# Substitutions in a minibinder against a TetR/AcrR family regulator

The target is a TetR/AcrR family transcriptional regulator from Actinomycetes.

Target sequence: MLTAKTGRNSQDKPARTRERYNRDDNVIAAAISVMSEKGYASTSIQEVAERVGVLKGSLYHYFSSKEELLFRILEESHEQSREIHRAVIELDLPPVETLLLYVRRLSEWYLANIERANIFFTEMKHLSGERHVAAAGWGRAFERDISEQVIAGQADGSIRDDIDQRLLTRFIIGAVNNVRFWPSRRSSHKFDDDSIVAALVALIGDSIMPHSYARGPLSPKSASIAFSDPT

Starting binder: MDDDDEEFLAAFGSADSSFRELFRYFEDRFRRAKARGENSEELRAVFRIFKGAFQDILEELEDEDDDDDDDDDE

In silico complex, binder last:
Amino acid sequence: MLTAKTGRNSQDKPARTRERYNRDDNVIAAAISVMSEKGYASTSIQEVAERVGVLKGSLYHYFSSKEELLFRILEESHEQSREIHRAVIELDLPPVETLLLYVRRLSEWYLANIERANIFFTEMKHLSGERHVAAAGWGRAFERDISEQVIAGQADGSIRDDIDQRLLTRFIIGAVNNVRFWPSRRSSHKFDDDSIVAALVALIGDSIMPHSYARGPLSPKSASIAFSDPT
Amino acid sequence: MDDDDEEFLAAFGSADSSFRELFRYFEDRFRRAKARGENSEELRAVFRIFKGAFQDILEELEDEDDDDDDDDDE
């Protein structure tokens, strides 16, 4: 889809952005690592500078505050989740299939990006002002992305309608959010991430489908979506 | 899962009766898999994920019942 935005009219921006991306990427990764270990409040810019191997003063030339650094981390995480949502919506699937695929891809993203995901969902409260407003908007958009599919699925009969859509939405969000605790609880034992994601998606699907739909044989379409078929 | 989980979920209101049924359905699925010898670390991890999701929702409902507009501060 072509965007109508004019963000590409500055040649200075691409070149400087590339150099900033390389240096900013190292700083962002170090900040994620420190914040994941200690939380936002206990993170110091000094520790981030040490992790990168630069002087603390050098970081203040790129970020005016610890809050701005946090906001950059959250903004990048939001952009990644937006890409996942866009890719799923473009497939133009029925509501329940859209929802389950979105949950699957979000869960995969969580497992591939545990430290970033933890910061994304636990540290937004440390933002203030315009950054707080922006982050609150991201949270509402995430919830709306899921609730729209729940509502549409209840309307077309593919999702149970005996539970308020808000409770189902929050249940699904909570299940996905709690995936982030999976690796840290058993660090000495390796599990197959694909198996965890598949089990999560299957159990969400079974939990939200209506009695008549879930009790009968799985439809060929629902089974193909929720089932990895070796050929 | 035990009677403590039942007591915990009983704190929900009338809309929660169907939500309690959802938790019981999930718990029964886990119990049946465990009875078939499918008590893997993966299955236990998924169960903890879902239990955490239910607990998070209960906490959110308690916050809404507290009525967090600012009339207490004004």

All structures and binding effects here, however plausible, are computed predictions rather than measurements.

## Step 1. Tyr25Arg + Phe50Val

Carrying Tyr25Arg + Phe50Val, the binder is predicted to bind far better than its parent, the starting sequence. In binder helix 3, Phe50 lies against target Phe171, Ala175, Leu200, Leu203 and Ile204. Valine keeps only Phe171 and Leu203, while binder Val46 now reaches Leu200, so a smaller side chain may let the helix seat better. In helix 2, Tyr25 grazes target Asp206, and arginine finds no stable partner here. Both substitutions enter the parent sequence.

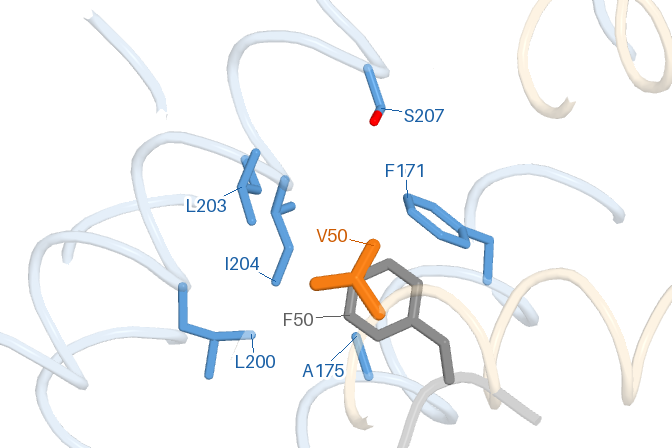
Phe50Val near target Phe171, Leu200 and Leu203, with the old side chain gray, the new one orange and target residues blue. These views use one predicted model apiece and draw its polar contacts as dashes; the text goes by what most predictions agree on, which may be fewer bonds.

## Step 2. Arg29Ala + Glu60Gln

The predicted effect of Arg29Ala + Glu60Gln is improved target engagement. Binder Arg29 trades its salt bridge to target Asp206 for simple packing, and position 60 goes from a salt bridge with target Arg170 to a glancing touch. The binder shifts, however: its Glu21 pairs with target Arg160, and its Leu22 gains target Ile163 and Leu168. The new seating may outweigh the lost charge pairs. Both substitutions are kept.

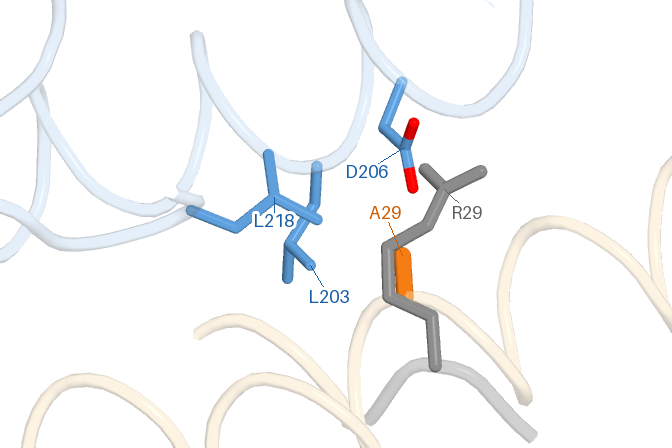
Arg29Ala near target Leu203 and Asp206, with the old binder laid onto the new pose.

## Step 3. Ala53Tyr + Ile57Thr

In silico, Ala53Tyr + Ile57Thr should lower affinity sharply. In binder helix 3, Ala53 fits against target Gly174 and Ala175. Tyrosine adds a hydrogen bond to the target's Arg170 backbone but gives up Ala175. The smaller, polar Thr57 loses isoleucine's packing on target Leu167, Arg170 and Phe171. Hydrogen bonds from binder Asp56 and the Ile49 backbone to target Asn178 also disappear. The parent sequence stands.

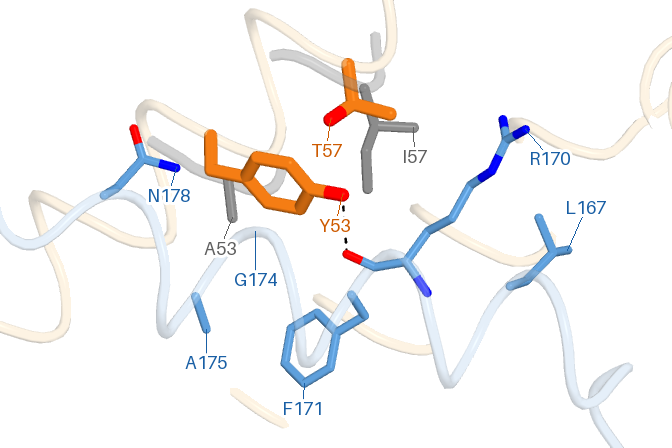
Ala53Tyr + Ile57Thr beside target Arg170, Phe171, Gly174 and Asn178.

## Step 4. Arg25Gln + Ile49Gln

In terms of binding, Arg25Gln + Ile49Gln presumably makes the binder far inferior to the parent sequence. In the parent's current pose, Arg25 forms a salt bridge with target Asp206 and hydrogen-bonds to His211 and the backbones of Asp206 and Met209. Binder Ile49 rests on target Asn178 and Trp182. Glutamine lacks both arginine's charge and isoleucine's hydrophobicity, so either substitution could matter. The variant cannot be placed reliably and is dropped.

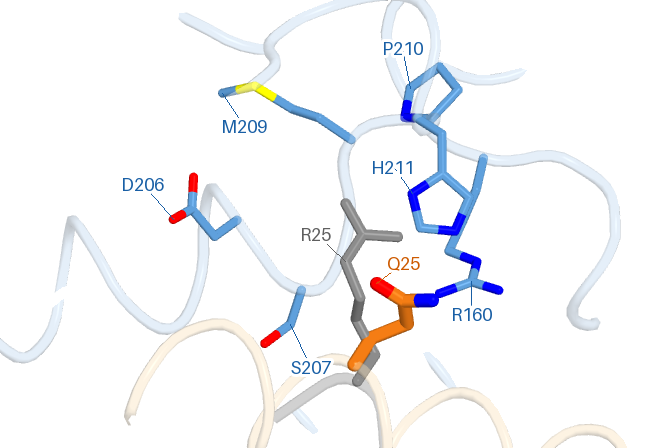
Arg25Gln among target Arg160, Asp206, Met209 and His211.

## Step 5. Arg32Ala + Glu38Ile

For this binder, Arg32Ala + Glu38Ile is predicted to hinder binding. Alanine removes the salt bridge from binder Arg32, in helix 2, to target Asp206. Loop position 38 makes no lasting contact as either residue, so the missing charge pair is the likelier cause. Neither substitution is kept.

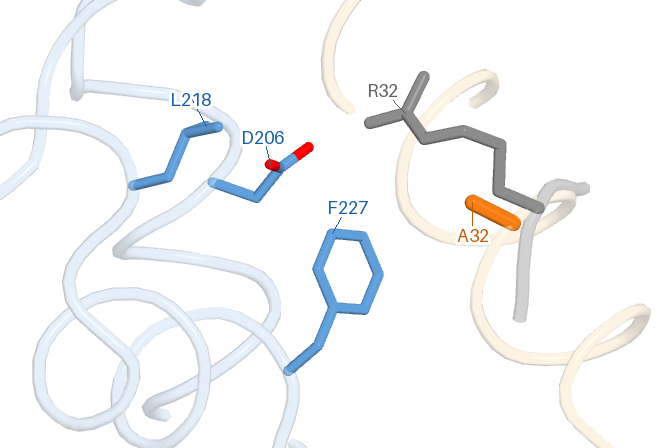
Arg32Ala near target Asp206, Leu218 and Phe227.

## Step 6. Leu22Val + Ile49Val

For the Leu22Val + Ile49Val variant, predicted affinity falls steeply. In the parent sequence, Leu22 nestles among target Ile163, Leu167, Leu168, Phe171 and Ser207, and Ile49 covers target Asn178 and Trp182. Valine is hydrophobic but shorter, and may underfill either site. No trustworthy pose emerges, and the pair is discarded.

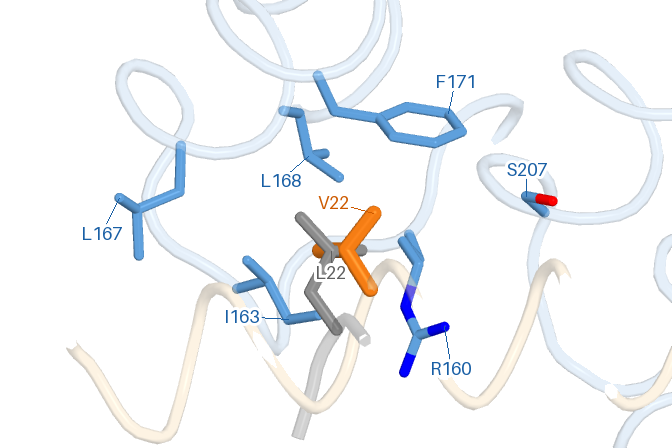
Leu22Val among target Ile163, Leu167, Leu168 and Phe171.

## Step 7. Phe19Asp + Val46Ile

Carrying Phe19Asp + Val46Ile, the binder is expected to bind far worse than the parent sequence. Binder Phe19 leans on target Leu167, an unlikely partner for a carboxylate. Binder Val46 sits among target Trp182, Ile196, Ala199 and Leu200, where an extra carbon might crowd. With the variant's position uncertain, both explanations remain conjecture. The parent is retained.

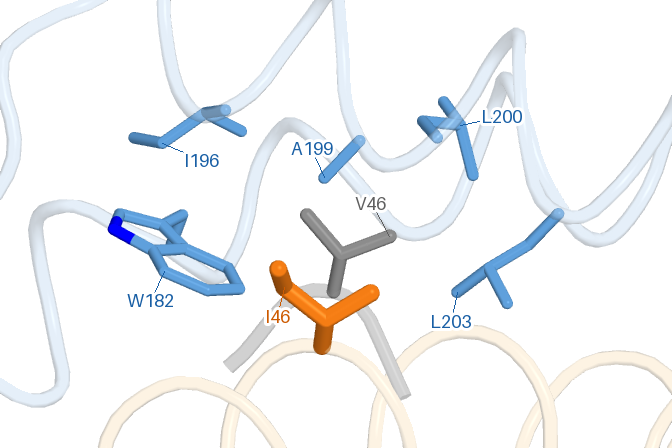
Val46Ile among target Trp182, Ile196, Ala199 and Leu200.

## Step 8. Phe26Met + Arg36Pro

The computed effect of Phe26Met + Arg36Pro is greatly reduced target engagement. Binder Phe26 presses on target Leu203, and flexible methionine may replace the ring poorly. Binder Arg36 has no regular target partner, but proline could distort the end of helix 2. The variant yields no dependable complex and is set aside.

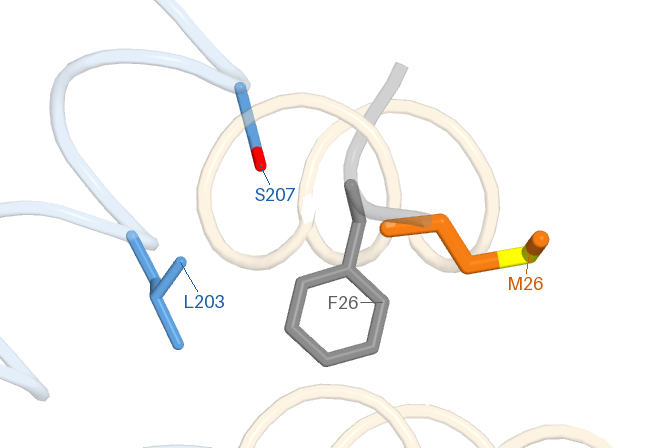
Phe26Met near target Leu203 and Ser207, with the variant laid onto the earlier design's pose.

## Step 9. Glu41His + Ala45Thr

In silico, Glu41His + Ala45Thr should lower affinity. Early in binder helix 3, position 41 switches from target His189 to Phe191, while position 45 stays on target Trp182. Binder Leu43 loses target Leu203, and the Ile49 backbone loses its hydrogen bond to target Asn178. The bulkier, branched threonine may nudge the helix, though its effect is not isolated. The parent sequence is unchanged.

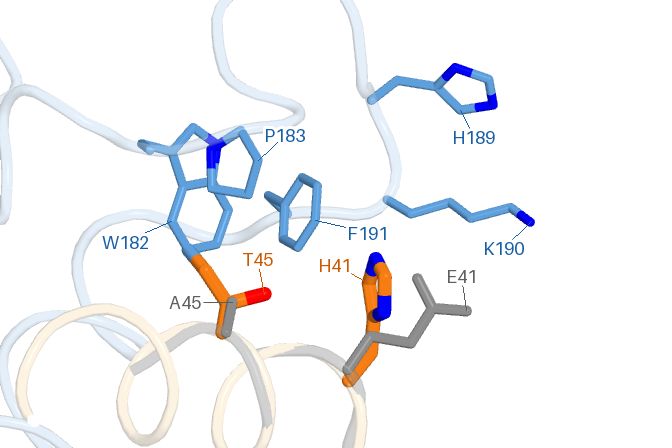
Glu41His + Ala45Thr near target Trp182, His189 and Phe191.

## Step 10. Ser18Ala + Arg25Gln

In terms of binding, Ser18Ala + Arg25Gln presumably leaves the binder far inferior to the parent sequence. Binder Ser18 touches target Ile163, and alanine removes only its hydroxyl. Glutamine again takes away the charge that pairs with target Asp206. As in step 4, no reliable pose results, which casts suspicion on Arg25Gln without proving it responsible. Both substitutions are dropped.

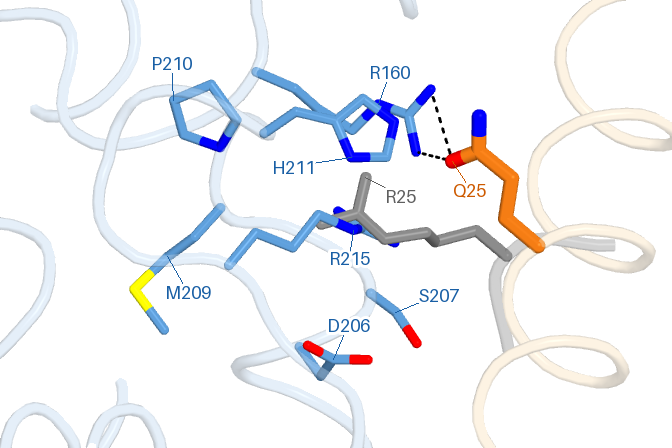
Arg25Gln near target Asp206, Ser207, Met209 and His211.

## Step 11. Ser18Leu + Gln60Tyr

For this binder, Ser18Leu + Gln60Tyr is predicted to hinder binding severely. Both add bulk, at binder Ser18 against target Ile163 and at binder Gln60, which only brushes target Arg170. The modelled placement is too uncertain to show whether either clashes, and size alone would not account for the Ser18Ala variant. The parent sequence stays.

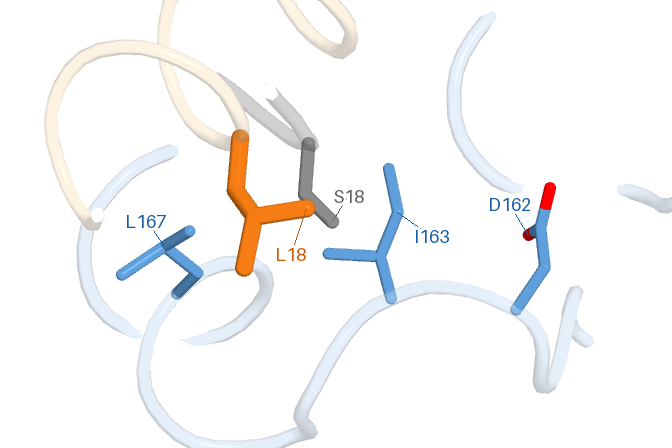
Ser18Leu beside target Asp162, Ile163 and Leu167.

## Step 12. Phe12Leu + Glu38Leu

For the Phe12Leu + Glu38Leu variant, predicted affinity rises. Neither binder position, 12 in helix 1 or 38 in the loop, holds a steady target contact before or after. Elsewhere, binder Arg25 merely stops packing against target His211, so the contacts do not explain the gain. Both leucines join the parent sequence.

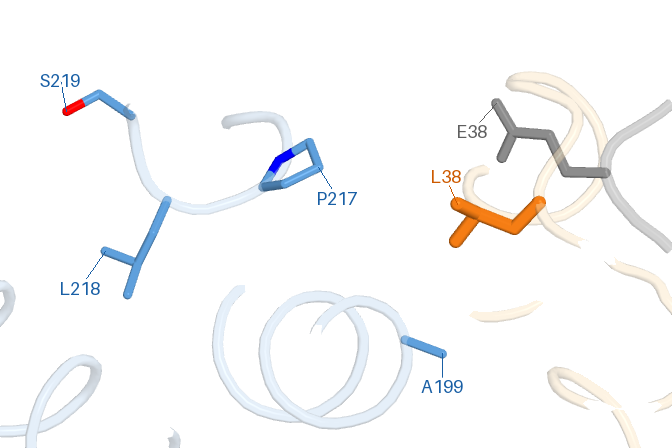
Glu38Leu with target Ala199, Pro217, Leu218 and Ser219.

## Step 13. Leu22Glu + Glu41Trp

Carrying Leu22Glu + Glu41Trp, the binder is predicted to bind far worse than the parent sequence. Glutamate brings a charge to the hydrophobic site around target Leu167, Leu168 and Phe171, while tryptophan replaces a binder residue that only skims target Phe191. No credible pose is found. Together with step 6, this suggests that the site needs leucine's length and nonpolar character. The pair is discarded.

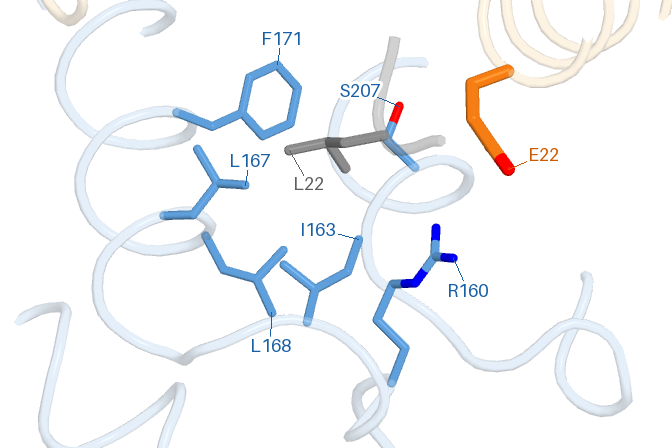
Leu22Glu near target Leu167, Leu168 and Phe171, with the variant laid onto the earlier design's pose.

## Step 14. Ala33Gln + Ala53Tyr

The predicted effect of Ala33Gln + Ala53Tyr is reduced target engagement. Binder position 33, formerly just grazing target Leu203, now meets Ala202 and hydrogen-bonds to Asp206. Binder Tyr53 keeps target Gly174 and exchanges Ala175 for Asn178. The pose shifts, and the Asn178 hydrogen bonds vanish as in step 3, suggesting that tyrosine is too large here. Neither substitution is kept.

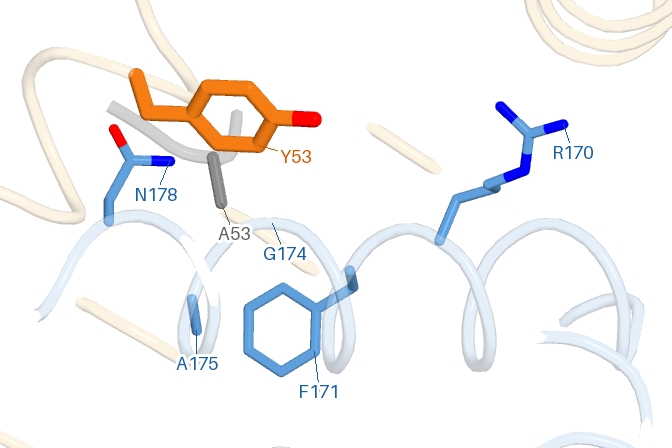
Ala53Tyr beside target Gly174, Ala175 and Asn178.

## Step 15. Glu42Ser + Ala53Ser

In silico, Glu42Ser + Ala53Ser should leave affinity about the same. Binder Glu42 contacts target Phe191 and hydrogen-bonds to the Asp192 backbone, whereas serine lies against Ser195 and Ile196. Binder Ser53 keeps only target Gly174. Binder Asp56 loses its bond to target Asn178 and Ile57 loses Leu167, but new packing by binder Phe26 and Leu43 may compensate. The parent sequence is retained.

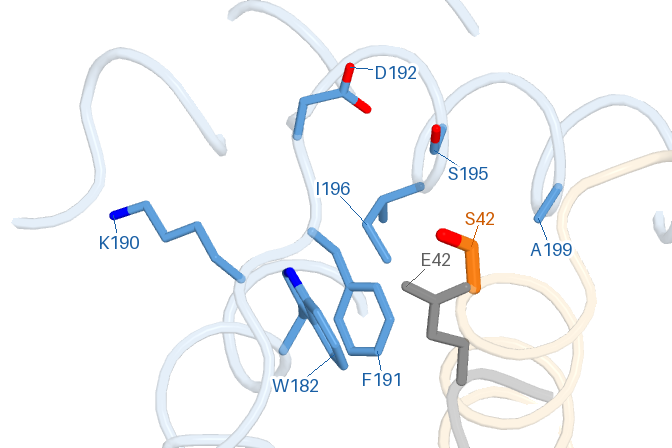
Glu42Ser near target Phe191, Asp192, Ser195 and Ile196.

## What the predictions favor

The best design comes from step 12 and carries Phe12Leu + Tyr25Arg + Arg29Ala + Glu38Leu + Phe50Val + Glu60Gln. It is predicted to bind far better than the start, with a confidently modelled interface.

Final binder: MDDDDEEFLAALGSADSSFRELFRRFEDAFRRAKARGLNSEELRAVFRIVKGAFQDILEQLEDEDDDDDDDDDE

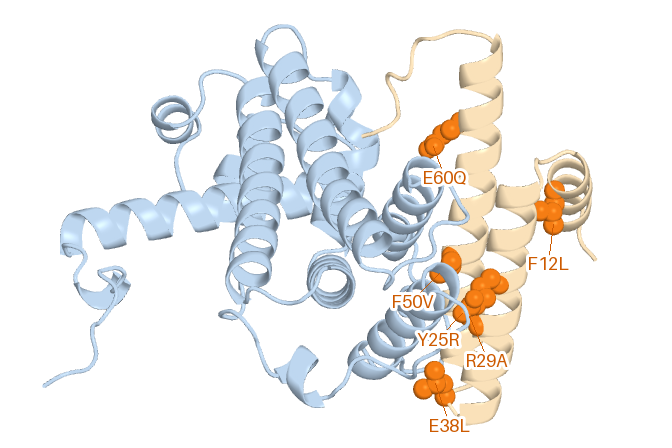
The final complex, with the target pale blue, the binder pale orange and side chains that differ from the start as orange spheres.

Because substitutions come in pairs, preferences at single positions are inferences. The predictions favor a hydrophobic face on binder helices 2 and 3. Leu22 fills the site around target Leu168 and Phe171, flanked by Phe19 and Phe26. Val46 and Ile49 cover target Trp182, compact Val50 meets Phe171, and Ile57 spans Leu167 to Phe171. Small residues suit binder position 53, opposite target Gly174, and probably positions 29 and 45.

Around this face, the predictions favor binder Arg25 and Arg32 near target Asp206, binder Glu21 opposite target Arg160, and an intact hydrogen bond from the binder's Ile49 backbone to target Asn178. They disfavor polar or shorter replacements at binder positions 22, 49 and 57, tyrosine at 53, and removal of the positive charge at 25 or 32.